Side-chain swaps in a minibinder against a pyruvate:ferredoxin oxidoreductase core domain

Target, from a bacterial pyruvate:ferredoxin oxidoreductase core domain-containing protein: MNDKAHNKLVTRLVDKIRKNASEIIEIEEIYTEDAEVILVSFGISARICRYILDQARKEGLKVGLLRFITVWPFPEERIRKLAEHIRAFVVVEINLGQIVFEVERAAGGQCDTFLIPHAGGHIHDPQKVWERVKKFFK

Starting binder, 78 residues: GREEDFRRIRELIRRILRDGDPEAYEELRQFLEELYEESARDPGSEDYRFFRLVYQNVRIFPDDPEIFRALLRLVERQ

In silico complex, binder last:
């Protein structure tokens, strides 16, 4: 097998793996196409982030939402593409540091990645989380 | 070493949470900045990514005790 034929085969195998991953990745995106800041949520933080999304858009702030339904396989390519056009991902997670590092790795330094820790064991006030998110729009 | 660095970070956060001590806050901010800058020599390292994340939160949310409680838990896992 010559180098040209080998490289073509490797490219086809990589493309096949990527296609299969996209068929099983489950994420929800809302308003990510014109976002300046994208909220990232998984599990129980999704409800708070959806409230914040609605509040931000009512106030004219360009917030988008990326909700993980499953985290594996991780949607690295999609996050990398979003990172090209936004200022920041803001990750709201209850399991402190579980998702944020994977988002930061996939973003590859093209935008900032922040964590708003959402500590379990307390009744979470969506208004407090909203005030924290607003700090990313100045 | 690094274990001593994490111990000092936890102690400073506990002082901030207990007293709202502005001197403990400034000491923490400066220490995190030093660790962030030192670890930047290897920007792919877990240390750099961790210190950058913690430093960002301390700067952005200086008066938010829930953020400092969450950061304390994060550092305690180190």
């Amino acid at each position: 097998m010559n180098d040209k034929a080998h490289n073509k085969l490797v490219t086809r195998l990589v493309d096949k793996i990527r296609k299969n991953a996209s068929e099983i990745i489950e994420i929800e995106e809302i308003y990510t196409e014109d976002a300046e800041v994208i909220l990232v949520s998984f599990g129980i933080s999704a409800r708070i982030c959806r409230y914040i999304l609605d509040q931000a858009r009512k106030e004219g702030l360009k917030v988008g939402l990326l909700r993980f339904i499953t985290v594996w396989p991780f949607p690295e390519e999609r996050i990398r593409k979003l990172a090209e056009h936004i200022r920041a991902f803001v990750v709201v997670e209850i399991n402190l540091g579980q998702i944020v590092f994977e988002v930061e790795r996939a973003a590859g330094g093209q935008c900032d990645t922040f964590l708003i820790p959402h500590a379990g064991g307390h009744i979470h006030d969506p208004q407090k989380v909203w005030e924290r998110v607003k700090k990313f729009f100045k | 070493g690094r274990e001593e660095d994490f111990r000092r970070i936890r102690e400073l956060i506990r002082r901030i949470l207990r007293d709202g001590d502005p001197e403990a806050y400034e000491e923490l901010r400066q220490f995190l900045e030093e660790l962030y800058e030192e670890s930047a020599r290897d920007p792919g390292s877990e240390d750099y990514r961790f210190f950058r994340l913690v430093y960002q939160n301390v700067r952005i949310f200086p008066d938010d005790p829930e953020i400092f409680r969450a950061l304390l838990r994060l550092v305690e896992r180190q």

The site combined a hydrophobic surface (target L96, V100, F101, F114, P117 and F136) with charged residues such as E104, R105 and R132. From the binder's third helix, F50, L53 and I60 lay on the nonpolar side chains, R52 paired with target E104, and N57 hydrogen-bonded to the backbone of target L115. In the following loop, binder F61 rested on target R132, K135 and F136. The fourth helix covered target L96 and P117, while binder D64 and E66 both paired with R132.

All structures and binding outcomes here came from computation, not from measurement. Each step was made on the working design, the best binder up to that point.

Step 1 was I60→T, in the binder's third helix, where the isoleucine packed on target F114 and F136. In comparison to the working design, the variant showed about the same predicted affinity, and the swap was not kept. Threonine offers less nonpolar surface to aromatic rings, but the model could not place this variant reliably, so its contacts remained unknown.

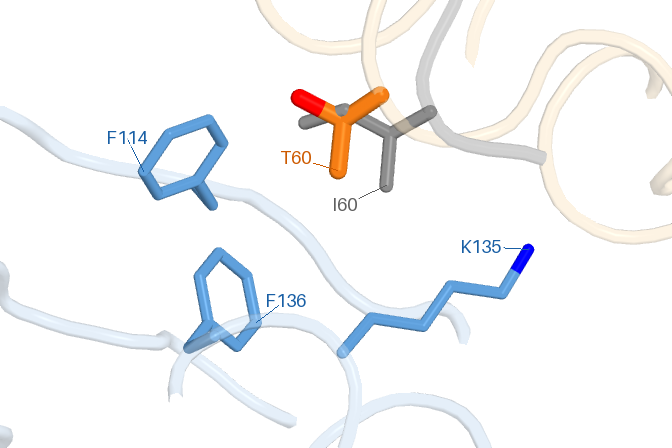
I60→T beside target F114, K135 and F136, with the old side chain in gray, the new one in orange and target residues in blue. Dashes in these pictures mark polar contacts in a single prediction; a bond that most other predictions lack is treated as absent in the text.

Step 2, E66→W, replaced a fourth-helix glutamate that formed a salt bridge with target R132. The consequence for complex formation was a predicted loss, and E66 stayed. No dependable pose emerged. Tryptophan can stack against arginine, but it cannot supply the opposite charge, which probably mattered here.

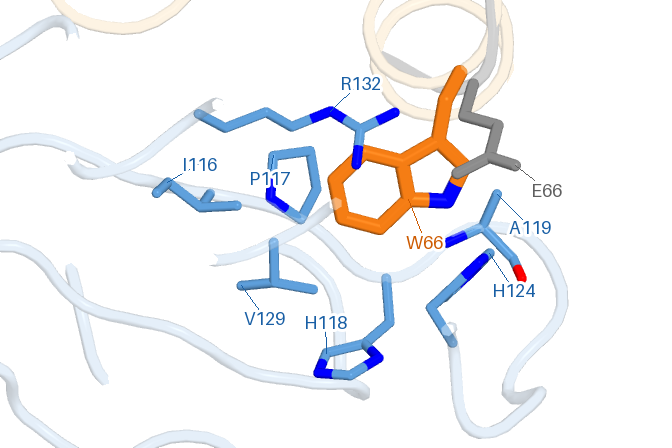
E66→W with nearby target residues, including P117, H124 and R132.

Step 3, R52→Y, changed the third-helix arginine that paired with target E104. According to the structural model, it decreased binding, so R52 was retained. The variant's placement was uncertain. A neutral, rigid ring was plausibly a poor substitute for a flexible, positive side chain beside an acidic target residue.

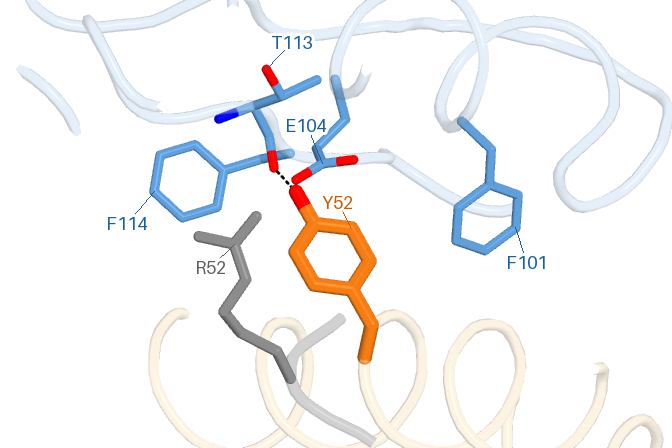
R52→Y near target F101, E104, T113 and F114.

Step 4 was R77→Q, near the end of the fourth helix, where the arginine only grazed target L96. Compared with the working design, the variant showed a large gain in predicted affinity and took its place. Q77 was just as marginal a contact, although binder N57 now also packed on target L115. Removing a positive charge may have let the binder settle differently, but the contacts did not explain a gain this large.

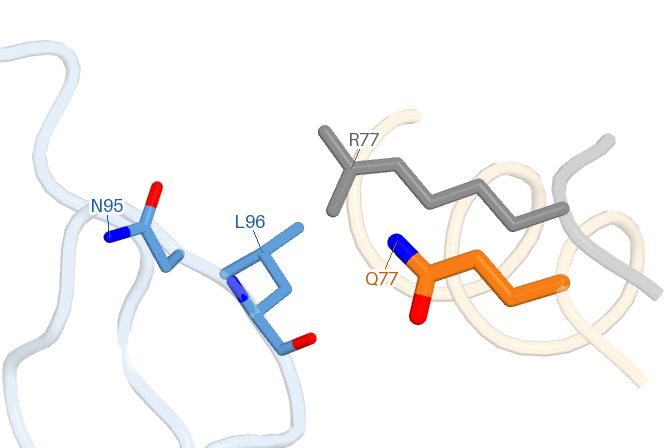
R77→Q next to target N95 and L96.

Step 5, A70→H, put an imidazole ring in the fourth helix where an alanine had packed on target P117. The computed result was a large loss in binding, and the swap was dropped. The model settled on no convincing arrangement. Alanine lets a helix lie very close to its partner, and histidine probably needed more room than was available.

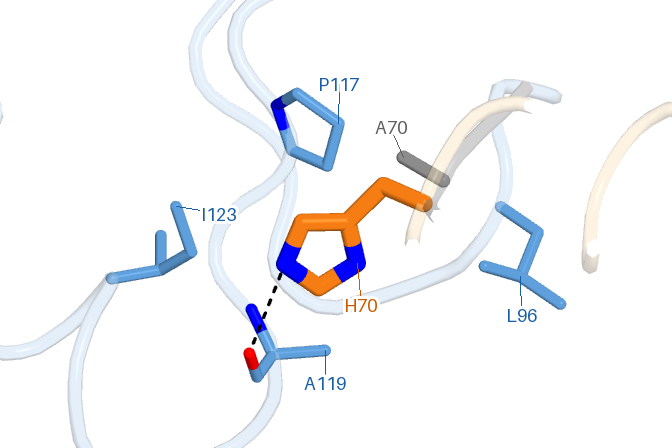
A70→H among target L96, P117, A119 and I123.

Step 6, A70→V, tried a smaller, nonpolar replacement for the same alanine against target P117. According to the model, it sharply decreased binding, and A70 remained. The pose was again unreliable. Since both a polar ring and a hydrophobic branch fared badly, size seemed the likelier problem, perhaps compounded by valine's weaker preference for helices.

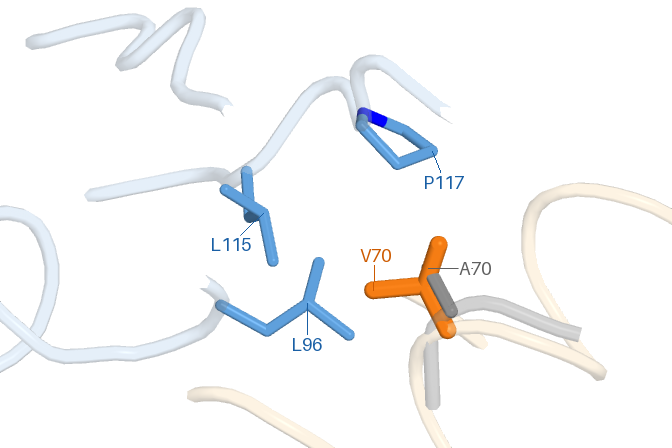
A70→V facing target L96, L115 and P117.

Step 7 was E66→Y. In the working design, this glutamate both packed on target R132 and formed a salt bridge with it. The tyrosine variant showed a large loss of predicted affinity by comparison and was set aside. Its contacts could not be assigned with confidence. Like tryptophan, tyrosine added bulk and removed the charge, so the result again suggested that an acid suited this basic patch.

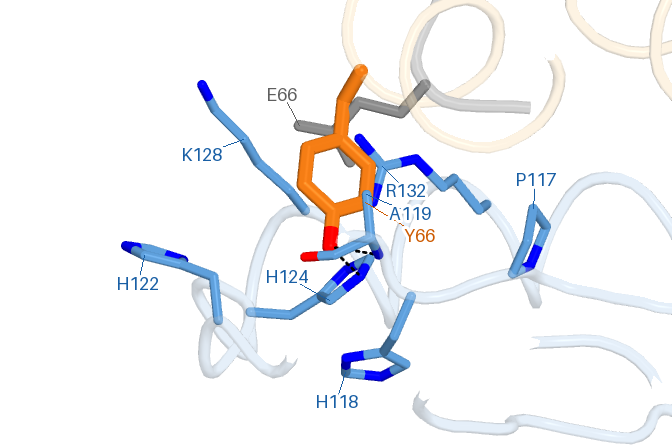
E66→Y with surrounding target residues, including H122, H124, K128 and R132.

Step 8, L74→Y, altered a fourth-helix leucine nestled against target L96, F101 and L115. Complex formation was predicted to suffer greatly, and the leucine was kept. No trustworthy pose was found. Tyrosine is longer and stiffer and ends in a hydroxyl, so it may have fitted this nonpolar spot in neither shape nor polarity.

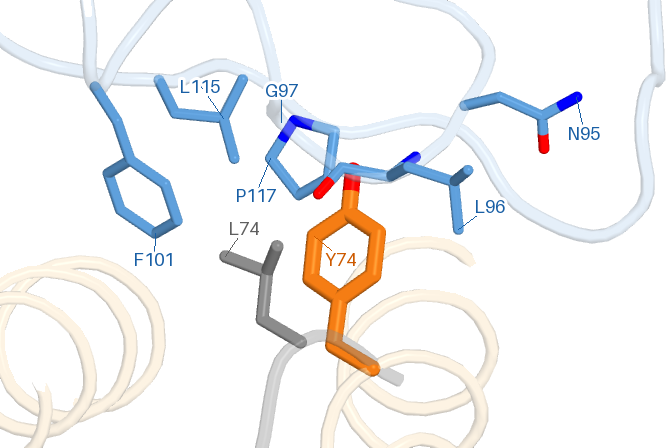
L74→Y near target L96, G97, F101, L115 and P117.

Step 9, D64→P, replaced the aspartate in the binder's loop that paired with target R132. In the model, binding decreased steeply, and the swap was not carried forward. The variant had no well-defined position on the target. Proline both removed the negative charge and restricted the loop's backbone, and either could have been responsible.

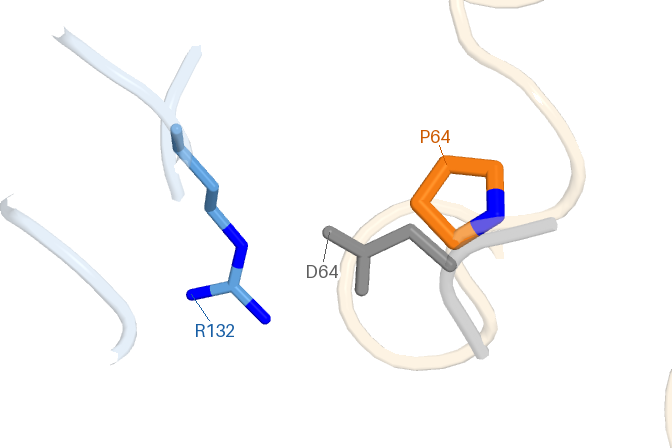
D64→P near target R132, with the variant laid onto the earlier design's pose.

Step 10 was R73→V, at a fourth-helix arginine that packed on target L96. Relative to the working design, predicted affinity fell a long way, and R73 stayed. V73 merely brushed target A119. In the third helix, binder Q56 lost its packing on target D112, and N57 its packing on L115. Arginine's long aliphatic stem apparently reached a surface that valine could not, and losing it may have shifted the whole binder.

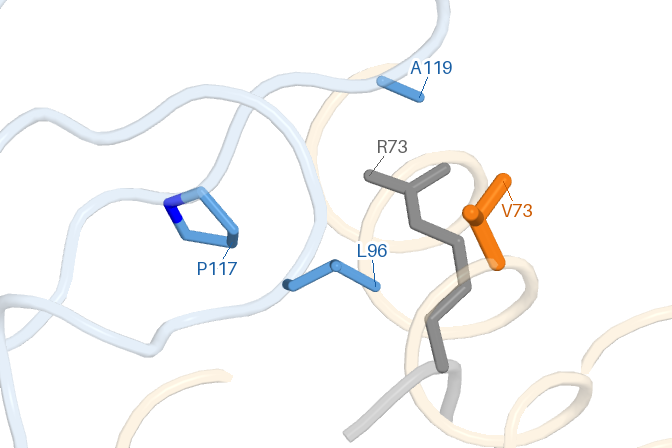
R73→V with target L96, P117 and A119.

Step 11, I60→M, returned to the isoleucine lying on target F114 and F136. The consequence was a large predicted gain in binding, and this variant, which also carried Q77, became the working design. M60 packed on the same phenylalanines, so the difference probably lay in fit. Methionine is unbranched, sits well in helices and can bend its sulfur-bearing chain against aromatic rings. Isoleucine and threonine, which had performed alike, both branch close to the backbone.

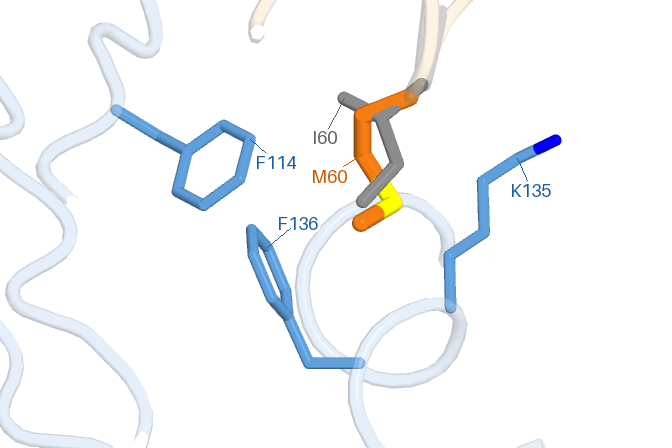
I60→M beside target F114, K135 and F136.

Step 12, Q56→N, shortened a third-helix side chain that hydrogen-bonded to target D112 and packed on D112 and F114. According to the structural model, it increased binding, and it joined Q77 and M60 in the working design. N56 kept the same contacts. With one methylene fewer, it may have held its amide against the target strand at a smaller cost in flexibility, though the contacts alone showed no reason for the gain.

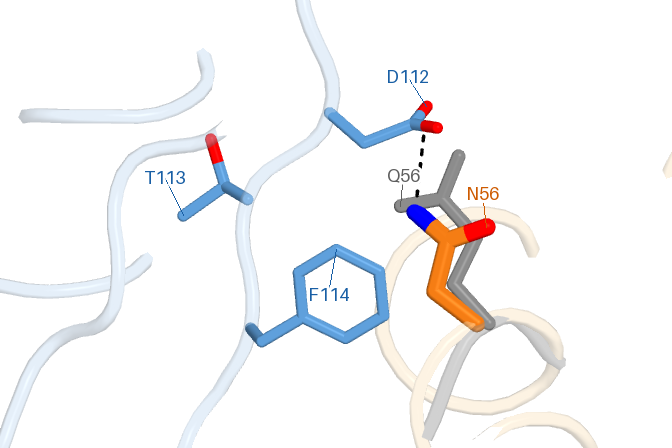
Q56→N against target D112, T113 and F114.

Step 13 repeated A70→H on the updated binder, where the alanine still packed on target P117. In comparison to the working design, the variant showed a loss of predicted affinity, and it was not adopted. This time there was a pose to read: H70 packed on target L115 and P117 and hydrogen-bonded to the backbone of N95. The added contacts did not make up for whatever the ring cost, consistent with a position that preferred a very small side chain.

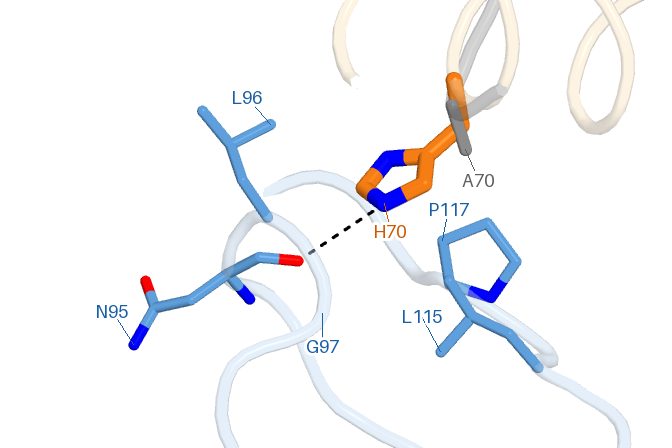
A70→H among target N95, L96, G97, L115 and P117.

Step 14, Y25→W, was in the binder's second helix, at a tyrosine with no consistent target contact. It made no appreciable difference to modelled complex formation, and Y25 was left in place. The tryptophan did not engage the target either, so its larger ring presumably had nothing to add.

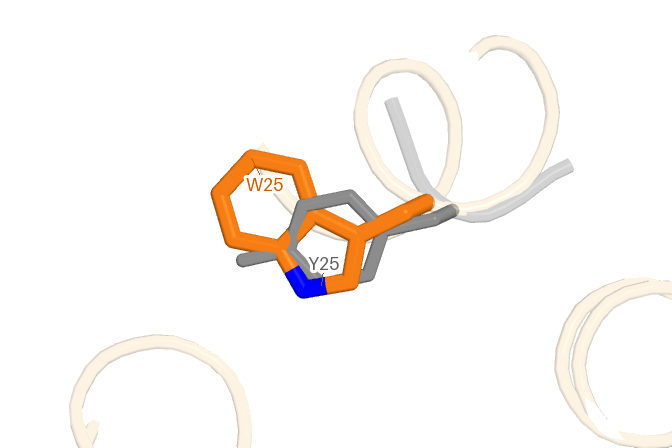
Y25→W, with no target residue close enough to be drawn.

Step 15, Y36→A, removed another second-helix ring that had no lasting contact with the target. The model left binding essentially unaffected, and the working design did not change. A36 also stayed clear of the target. Binder R52 lost its hydrogen bond to the backbone of target C111, which suggested that this particular bond was dispensable.

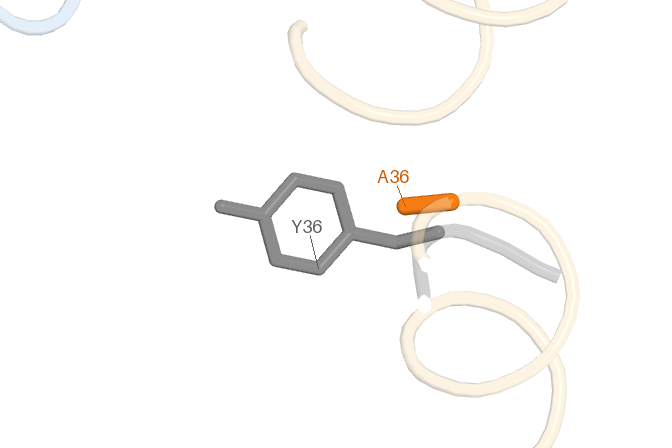
Y36→A, with no target residue within drawing range.

Step 16 was P22→E, again at a second-helix position off the interface. Against the working design, predicted affinity was about the same, and the swap was not taken up. E22 found no regular partner on the target, so the added charge was probably too remote to matter.

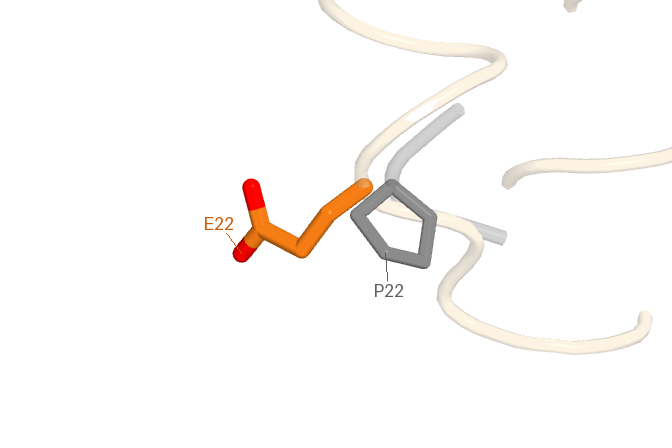
P22→E, with no target residue near enough to show.

Step 17, L74→E, placed a carboxylate where the binder's leucine packed on target L96. The predicted consequence was a large loss in binding, and L74 was retained. E74 still packed on L96 and hydrogen-bonded to the backbone of target G97. Elsewhere, binder R52 gained a salt bridge with target E104, and binder E66 packed on target K128. These additions probably could not pay for stripping water from a charge beside a hydrophobic surface. Together with the tyrosine result, this pointed to a medium-sized, wholly nonpolar side chain.

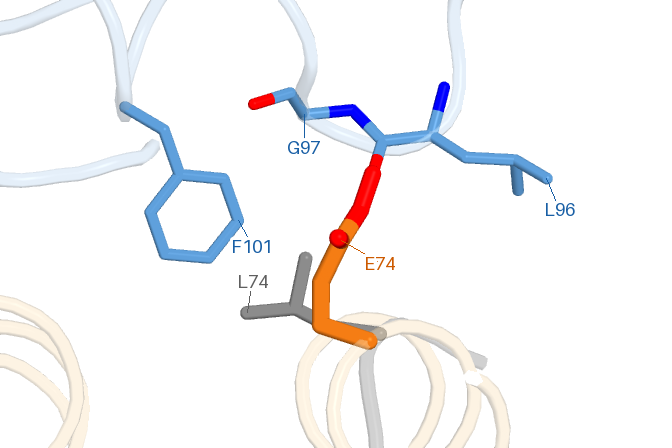
L74→E near target L96, G97 and F101.

Step 18, N57→W, changed the third-helix asparagine that packed on target L115 and hydrogen-bonded to its backbone. According to the model, it greatly decreased binding, and N57 stayed. No reliable pose was obtained. An exposed strand backbone suits a compact amide, and the bulky indole likely gave up that bond while crowding the surface.

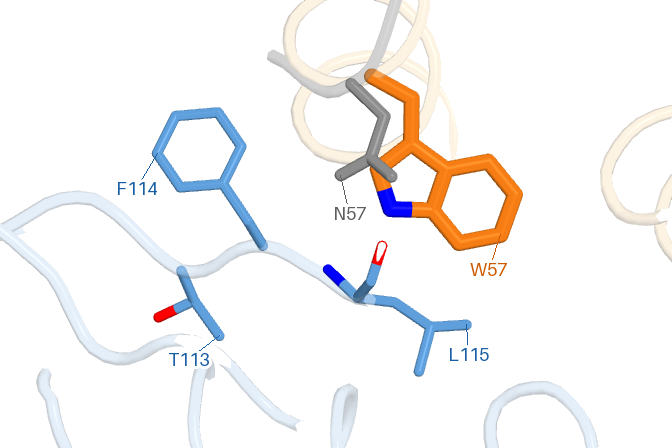
N57→W beside target T113, F114 and L115.

The best design overall carried Q56→N + I60→M + R77→Q. It was predicted to bind far better than the starting binder, and its interface was modelled with confidence.

Final binder: GREEDFRRIRELIRRILRDGDPEAYEELRQFLEELYEESARDPGSEDYRFFRLVYNNVRMFPDDPEIFRALLRLVEQQ

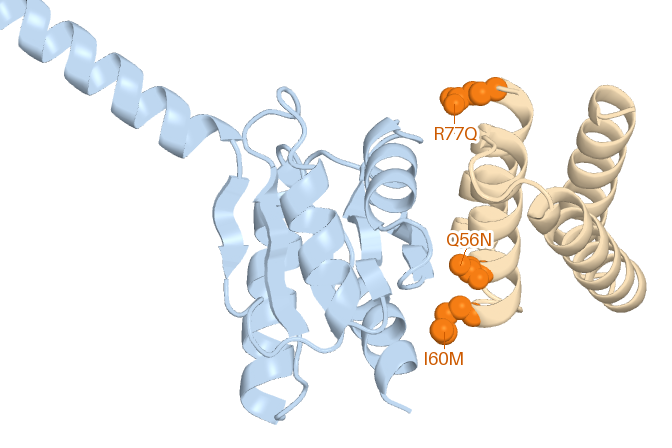
The final complex, with the target in pale blue, the binder in pale orange and the side chains changed from the start as orange spheres.

Taken together, the predictions favored a close-fitting nonpolar center. Binder F50, L53 and F61 covered target V100, F101, F114 and F136, and I67 lay on P117, though none of these was varied. Position 60 did best with flexible methionine against F114 and F136, position 70 with alanine against P117, and position 74 with leucine against L96. Along the target's strand, they favored short amides: N56 for the side chain of D112 and N57 for the backbone of L115.

Around that center, the predictions favored complementary charges. Binder D64 and E66 paired with target R132, and E66 also with K128. Binder R52 faced the acidic side, pairing with E104 at the start and D112 in the final design. Arginine did better than valine at binder position 73, while glutamine did much better than arginine at 77.

The swaps to avoid, on these predictions, were aromatic rings at binder positions 52, 57, 66 and 74, a larger side chain at 70, a negative charge at 74 and proline at 64. Changes in the second helix made little difference, and the gains came from modest swaps at or beside existing contacts.